Editing a minibinder against a DUF2809 domain-containing protein

A tryptophan stands out at this site on the target, a DUF2809 domain-containing protein, its broad ring set among hydrophobic helical residues with more polar loops on either side. The binder is a 91-residue miniprotein. All structures here are computed, so every effect on binding is a prediction, not a measurement.

Target sequence: MNRVALGFVLAMAYNSSILIFSKGLSGNLGAIDPLFSPNGCIGVLLWGLAYLALARSYADAPAVALVFALEKLFYGCHWLLWLKDHGGQLAEIRAADPLAGFFYSTYGSGDLVFMVFFGWVAWQHRHPKQANTSS

Starting binder: GEKEKKVMTLKPQGFMNYLPVQVLMYIAAHNTRRKINRLKAEAKENPEKAEEAEKQIKEAEAFLVKIIALLDIIEKALAEGNKKQIEEALQ

Predicted complex (target, then binder):
Amino acid sequence: MNRVALGFVLAMAYNSSILIFSKGLSGNLGAIDPLFSPNGCIGVLLWGLAYLALARSYADAPAVALVFALEKLFYGCHWLLWLKDHGGQLAEIRAADPLAGFFYSTYGSGDLVFMVFFGWVAWQHRHPKQANTSS
Amino acid sequence: GEKEKKVMTLKPQGFMNYLPVQVLMYIAAHNTRRKINRLKAEAKENPEKAEEAEKQIKEAEAFLVKIIALLDIIEKALAEGNKKQIEEALQ
């Protein structure tokens, strides 16, 4: 497996960790921010499956890699805004639910890292591969 | 007012749930097209396997038609849901 494909698999694994932080889709994260309701967490898992599905076919699908970068940007920006508005509550959240506290302290930073990765993939493959047909 | 705010708040969450399904189906179509192209190349290079390759090509093409049909259904359902939510908010 090449290093780029590994990056897509790691992104899938990162999204899948929400099953641990949400305590099996219990609704604990959604009580803090509706974006991570059980339905929202299912959406995160579905995005992870999409990364895995593209892991060996990204080179001729740069537009999809760009969509992944924009999706990660959305979650990263949402996280930064949440920290601005509610970051003062993290100690209280961590005391009541250590997994949720860790999740809300960190999730957007990983999303921003993968946003850069997917954006790089989209940029590297932005030009259509020329068909090498004999004329 | 309050209905409009509620509807607008719910739309972003619904969009994020449906969008990855549409993306997944697009990727499935993309991967299926790549499989078809590989099978066509193999059939051309290995004529002794051409009959089996053609069978697999027909199966992959049928699958691709189903994916495209499902994408169209999903897009129409989303369009209809948004229309209903807008109409309810305007009442």
């Amino acid at each position: 497996m090449n290093r780029v494909a590994l990056g897509f698999v790691l992104a899938m694994a990162y999204n899948s960790s929400i099953l641990i932080f949400s305590k099996g889709l219990s609704g604990n994260l959604g009580a803090i921010d509706p974006l991570f309701s059980p339905n929202g967490c299912i959406g995160v898992l579905l995005w992870g499956l999409a990364y895995l599905a593209l892991a060996r076919s990204y080179a001729d699908a740069p537009a999809v890699a760009l969509v992944f970068a924009l999706e990660k940007l959305f979650y990263g920006c949402h996280w930064l805004l949440w920290l601005k508005d509610h970051g003062g509550q993290l100690a209280e959240i961590r005391a009541a639910d250590p997994l949720a506290g860790f999740f809300y302290s960190t999730y957007g930073s990983g999303d921003l890292v993968f946003m850069v990765f997917f954006g790089w993939v989209a940029w590297q493959h932005r030009h259509p591969k020329q068909a090498n047909t004999s004329s | 007012g309050e209905k409009e705010k509620k509807v607008m708040t719910l739309k972003p969450q619904g969009f994020m749930n449906y969008l990855p399904v549409q993306v997944l189906m697009y990727i499935a179509a993309h991967n299926t097209r790549r499989k078809i192209n590989r099978l066509k190349a193999e059939a051309k290079e290995n004529p002794e396997k051409a009959e089996e390759a053609e069978k697999q090509i027909k199966e992959a093409e049928a699958f691709l038609v189903k994916i495209i049909a499902l994408l169209d259904i999903i897009e129409k359902a989303l369009a209809e849901g948004n229309k209903k939510q807008i109409e309810e908010a305007l009442q």

The starting design, which is the first lead, lays helix 1 across the site. Binder Met16, Leu19, Pro20 and Val23 gather around the tryptophan, target Trp47. Binder Leu24 and Ile27 cover the adjoining hydrophobic surface, and His30, Asn31 and Arg34 make polar contacts around target Ser57 and Asp60. All edits are to the binder.

Mutant 1. Val21→Thr is predicted to leave binding about the same. Valine and threonine are similar in shape, and either one only grazes target Leu46 from helix 1, so the added hydroxyl probably has little to disturb. The current lead stays.

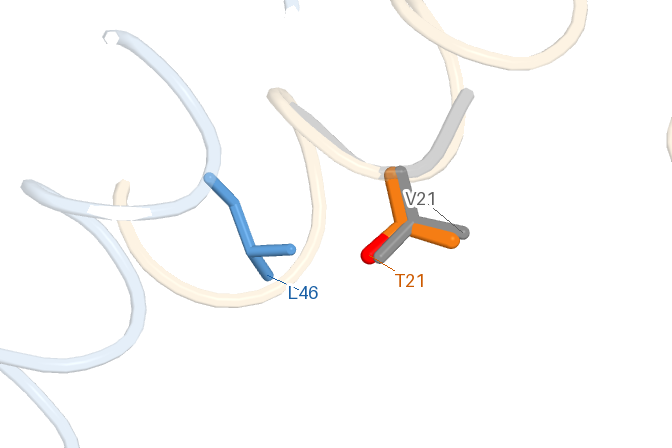
Val21→Thr beside target Leu46, with the old side chain gray, the new one orange and target residues blue. Each close-up shows one of several predicted models, with close polar atoms joined by dashes; the text counts only contacts that most of the models share.

Mutant 2. His30→Tyr is predicted to weaken binding sharply. The histidine, on helix 1, hydrogen-bonds to target Asp60 and the Ser57 backbone while resting against Asp60 and Ala61. The mutant cannot be placed reliably on the target. In this lead, the longer tyrosine may be unable to reproduce those bonds, and the edit is dropped.

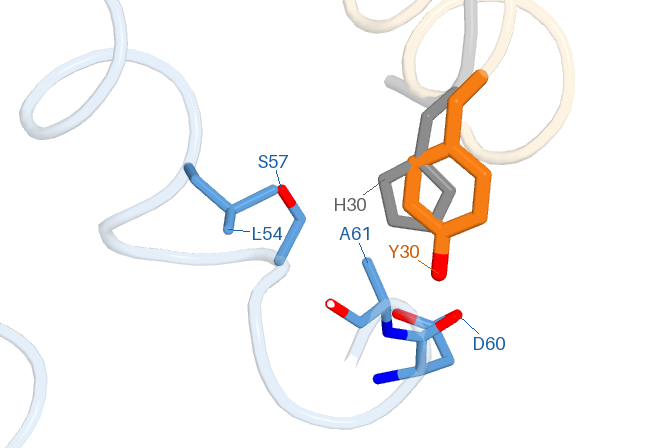
His30→Tyr overlaid on the earlier pose, with target Leu54, Ser57, Asp60 and Ala61.

Mutant 3. Together, Leu19→Asp, Ile27→Val and Arg34→Asn are predicted to weaken binding greatly. No dependable pose emerges. These helix 1 edits put a charge where leucine meets target Trp47, shorten the side chain covering target Ala50, Ala53, Leu54 and Val64, and remove the arginine that forms a salt bridge with target Asp60. Any of them could be responsible, and none is kept.

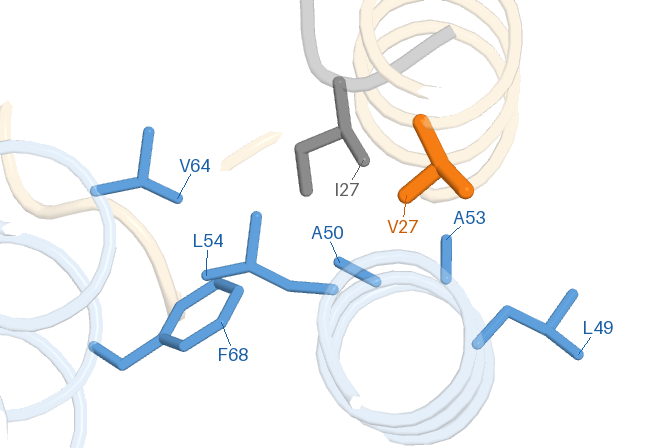
Ile27→Val overlaid on the earlier pose, with target Ala50, Ala53, Leu54 and Val64 among the residues shown.

Mutant 4. The combination of Leu19→Pro, Leu24→Phe and Ile27→Met is also predicted to weaken binding severely. Proline could distort helix 1 beside target Trp47. Phenylalanine adds bulk where leucine fits against target Leu46, Leu49 and Ala50, and methionine replaces a branched side chain with a flexible one. The pose is uncertain and the effects cannot be separated, so the set is discarded.

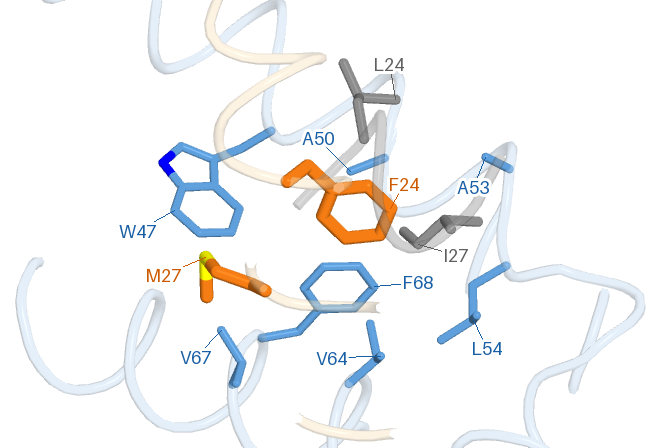
Leu24→Phe and Ile27→Met near target Trp47, Ala50, Leu54 and Val64.

Mutant 5. On its own, Leu19→Gln is predicted to weaken binding by a wide margin. The leucine lies against target Trp47, and with glutamine there the model finds no convincing complex. A polar amide is probably a poor substitute for hydrocarbon next to the indole ring. Losing this leucine might also be enough to account for mutants 3 and 4. The current lead keeps it.

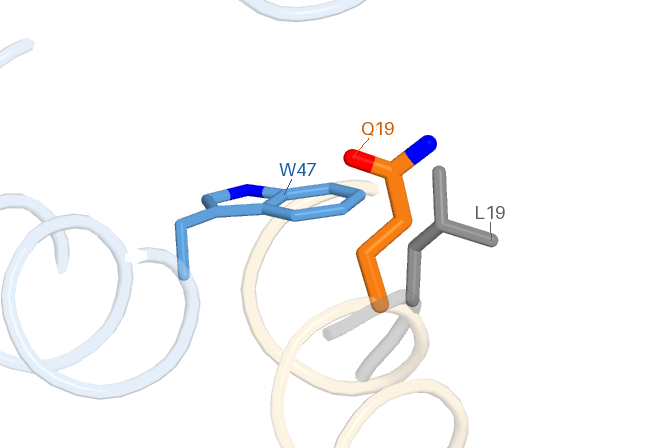
Leu19→Gln overlaid on the earlier pose, next to target Trp47.

Mutant 6. Leu90→Ala makes no real difference to predicted binding. The position is near the end of helix 2, and neither side chain keeps in contact with the target. Binder Val23 loses touch with target Phe68, apparently at little cost. The edit is not carried forward.

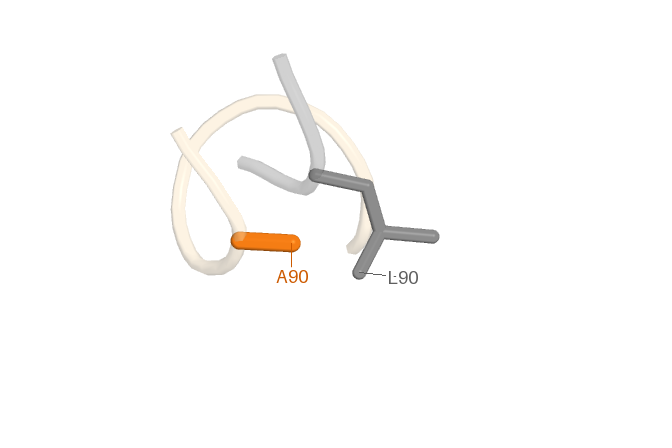
Leu90→Ala with the old binder overlaid on the new pose and no target residue close enough to draw.

Mutant 7. With Gln13→Tyr, predicted binding is essentially unchanged. On helix 1, glutamine rests against target Pro34, whereas tyrosine meets neighboring Leu35. Binder Pro20 picks up target Gly43, and binder Ile27 takes over from Val23 at target Phe68. This loop edge seems to accept either an amide or a ring, and the current lead stands.

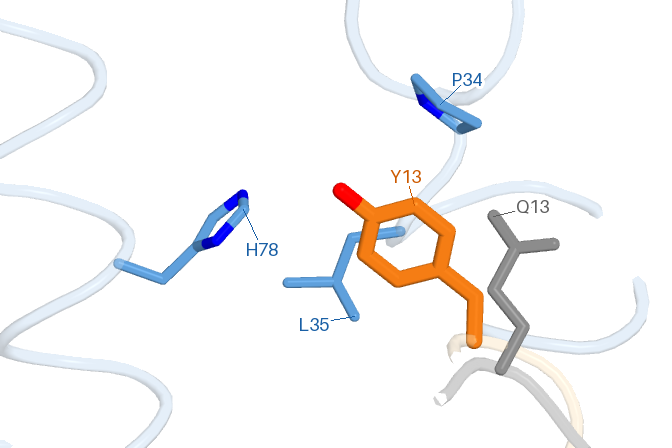
Gln13→Tyr with target Pro34, Leu35 and His78.

Mutant 8. Pro20→Ala, Lys49→Leu and Phe63→Leu are together predicted to strengthen binding. Alanine meets target Leu46 and Trp47 just as proline does, while binder positions 49 and 63, on helix 2, make no lasting target contact before or after. Binder Gln13 now reaches target Gly40, Met16 reaches target Glu71, and Asn17 hydrogen-bonds to target Asn39 in place of leaning on it. Alanine restores a backbone NH and may make helix 1 more regular, although its contribution is not isolated. All three edits enter the current lead.

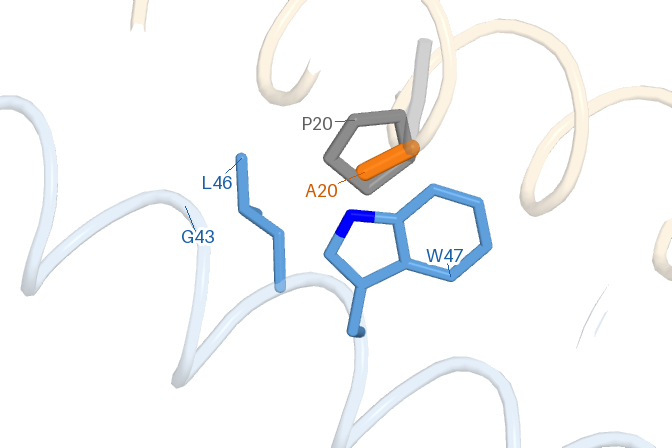
Pro20→Ala with target Gly43, Leu46 and Trp47.

Mutant 9. His30→Phe is predicted to weaken binding markedly. Phenylalanine cannot make the histidine's hydrogen bonds to target Ser57 and Asp60, and no reliable pose is found. As with tyrosine, this suggests that the design at this stage depends on the histidine's fit or polar contacts. The current lead is unchanged.

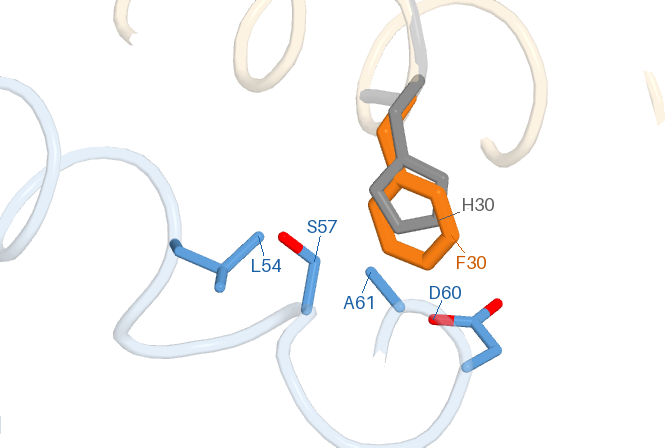
His30→Phe overlaid on the earlier pose, with target Leu54, Ser57, Asp60 and Ala61.

Mutant 10. Asn17→Ile, Leu19→Met and Ala20→Ile are jointly predicted to weaken binding a great deal. The model cannot settle on a pose. Isoleucine at 17 lacks the amide that hydrogen-bonds to target Asn39 and the backbone at Asn39 and Gly43. Methionine alters the surface offered to target Trp47, and isoleucine at 20 may crowd target Leu46 and Trp47. The cause remains unresolved, and all three are set aside.

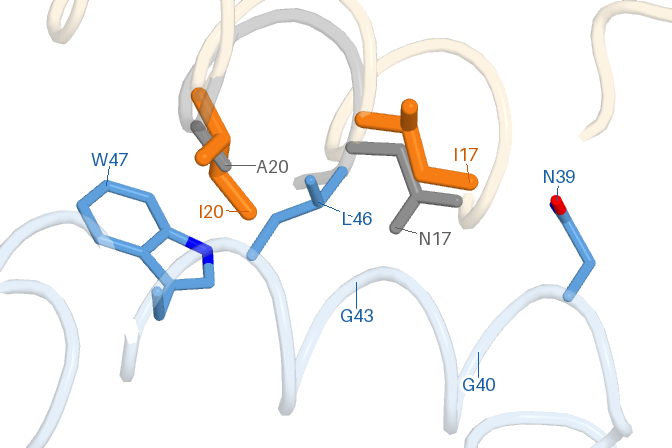
Asn17→Ile and Ala20→Ile overlaid on the earlier pose, with target Asn39, Gly43, Leu46 and Trp47.

Mutant 11. Pairing Leu24→Phe with Asn31→Tyr is predicted to weaken binding heavily. The leucine fits against target Leu46, Leu49 and Ala50, and the asparagine hydrogen-bonds to target Ser57 and the Ala53 backbone. Large rings at these places could hold helix 1 off the surface, though no trustworthy pose is available to show it. Both mutants with Phe24 fare poorly, but each has other edits. The pair is dropped.

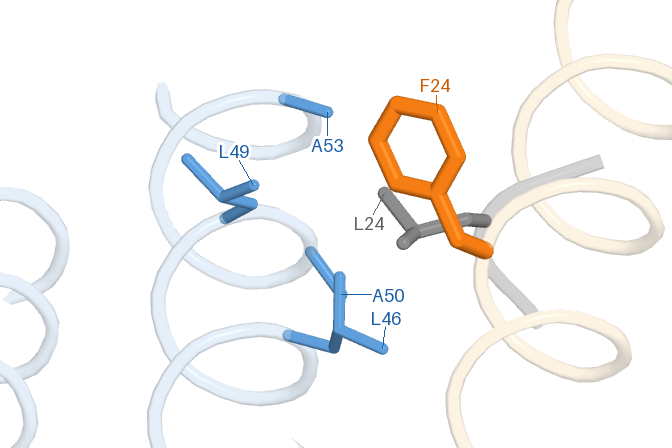
Leu24→Phe with target Leu46, Leu49, Ala50 and Ala53.

Mutant 12. Val21→Pro is predicted to weaken binding substantially. The faint contact with target Leu46 disappears, and binder Asn17 loses its hydrogen bonds to target Asn39 and the Gly43 backbone. Since threonine is tolerated here, the likely problem is the backbone: proline cannot donate the helical hydrogen bond to residue 17, one turn earlier. Valine stays.

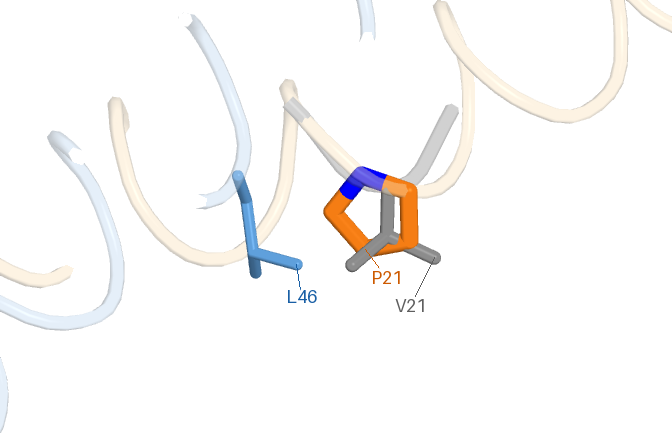
Val21→Pro beside target Leu46.

Mutant 13. Ile36→Val with Val65→Pro is predicted to strengthen binding. Neither position, on helix 1 and helix 2 respectively, has a persistent target contact in either design. Elsewhere, binder Pro12 gains target Phe74 and binder Leu78 gains target Ile42, while Asn17 gives up a hydrogen bond to target Asn39. The edits may change how the helices sit together, but the contacts do not show how, or which edit matters. This mutant becomes the current lead.

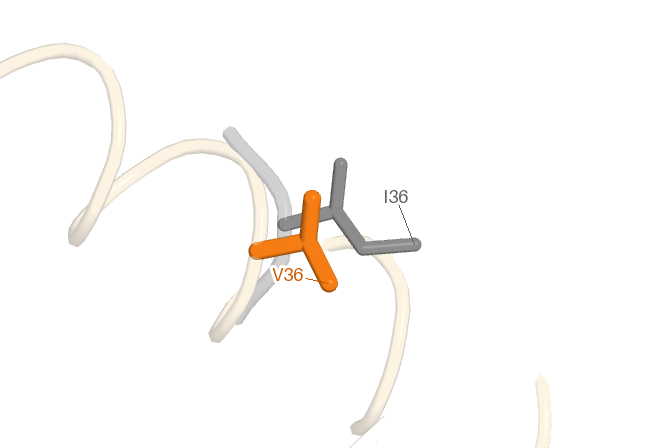
Ile36→Val, with no target residue close enough to draw.

Mutant 14. Combined, Ala20→Gly and Ile27→Lys are predicted to weaken binding drastically. The mutant has no well-defined pose. Glycine removes the methyl group facing target Leu46 and Trp47 and tends to loosen a helix. Lysine brings a charge to the nonpolar patch of target Ala50, Ala53, Leu54 and Val64. Either could be costly, and neither is retained.

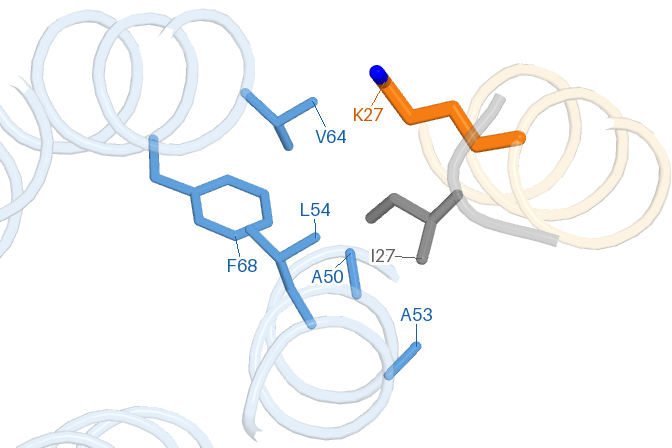
Ile27→Lys overlaid on the earlier pose, with target Ala50, Ala53, Leu54, Val64 and Phe68.

Mutant 15. Val23→Ala and Gly81→Ser leave predicted binding roughly level. On helix 1, valine touches target Trp47 and Phe68, but alanine only brushes Trp47. Binder Ile27 reaches Phe68 instead, which may compensate, and binder Pro12 slips off target Phe74. Position 81, on helix 2, skims target Asn39 with either residue. The current lead remains.

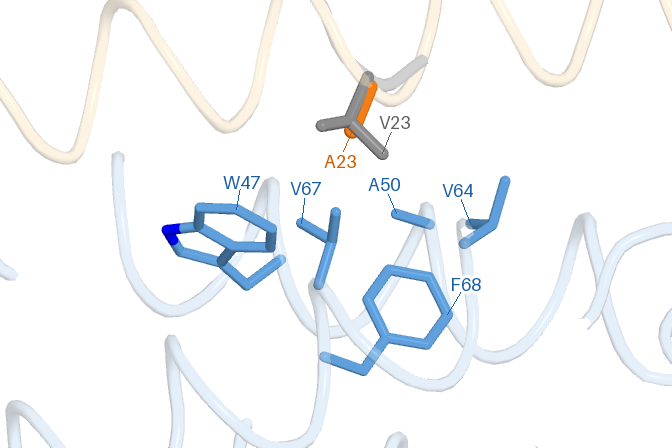
Val23→Ala with target Trp47, Ala50, Val64, Val67 and Phe68.

Mutant 16. Met16→Arg is predicted to weaken binding considerably. Methionine nestles among target Trp47, Glu71, Phe74 and Tyr75, and its backbone hydrogen-bonds to Trp47. Arginine forms a salt bridge with Glu71 and a hydrogen bond with Tyr75, but abandons Trp47 and Phe74. Binder Pro12, Gln13 and Leu24 also lose target Phe74, Leu35 and Leu46, respectively. The new polar bonds apparently do not repay the lost fit in this aromatic pocket, so methionine is kept.

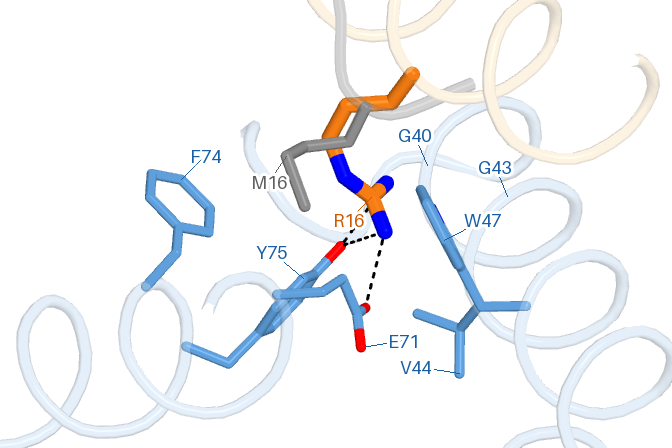
Met16→Arg with target Trp47, Glu71, Phe74 and Tyr75 among the residues shown.

Mutant 17. His30→Phe, made on the current lead, is predicted to strengthen binding. The ring lies against target Ser57, Asp60 and Ala61, without the histidine's hydrogen bonds. Binder Arg34 loses its bond to the target Arg56 backbone, and binder Lys6 gains target Pro34. The same edit is strongly unfavorable in mutant 9, which differs only in lacking Ile36→Val and Val65→Pro. That pair may seat the helix so that ring contact can replace hydrogen bonding, though the contacts do not establish this. The edit is kept.

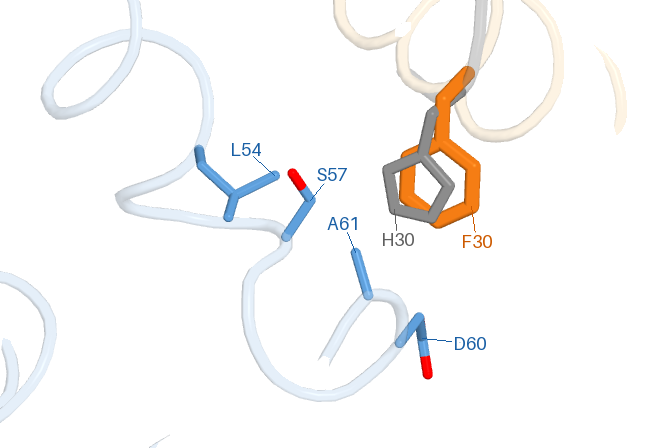
His30→Phe with target Leu54, Ser57, Asp60 and Ala61.

Mutant 17 is the best design overall. It carries Pro20→Ala, His30→Phe, Ile36→Val, Lys49→Leu, Phe63→Leu and Val65→Pro. Its interface is modeled with confidence, and it is predicted to bind far more strongly than the start.

Final binder: GEKEKKVMTLKPQGFMNYLAVQVLMYIAAFNTRRKVNRLKAEAKENPELAEEAEKQIKEAEALLPKIIALLDIIEKALAEGNKKQIEEALQ

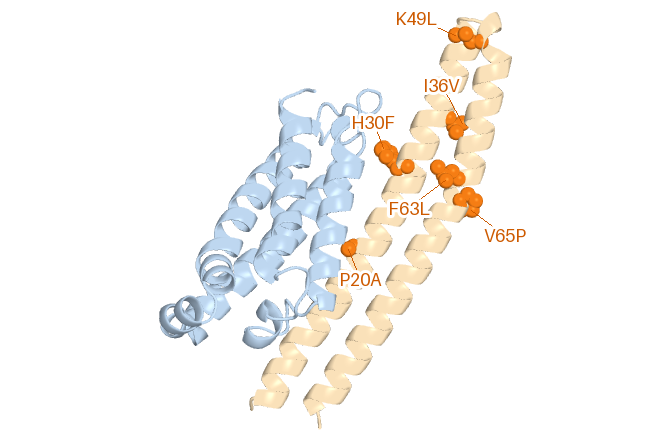
The final complex, with the target pale blue, the binder pale orange and side chains that differ from the start as orange spheres.

For this target, the predictions favor an unbroken helix with nonpolar side chains around target Trp47. The best single-edit evidence supports binder Met16 in the aromatic pocket and Leu19 against the indole. The favored design also has a small alanine at binder position 20, and aliphatic Leu24 and Ile27 over target Leu46 through Val64, although these are tested only in combinations.

At the edges, the modeled interface is more polar. Binder Gln13 and Asn17 hydrogen-bond to the target from Pro34 to Asn39, with help from Leu78 and Gln85 on helix 2. At the other end, binder Asn31 bonds to target Ala53 and Ser57, and Arg34 pairs with target Asp60. Binder position 30 favors phenylalanine once Val36 and Pro65 are present, and histidine before that. Binder positions 13, 23 and 90 appear more forgiving.

The predictions argue against arginine at binder position 16, glutamine at 19 and proline at 21, and more tentatively against charge at 27 or large rings at 24 and 31. They also favor retesting an interface edit after the rest of the binder changes, because residues away from the target can reverse its predicted effect.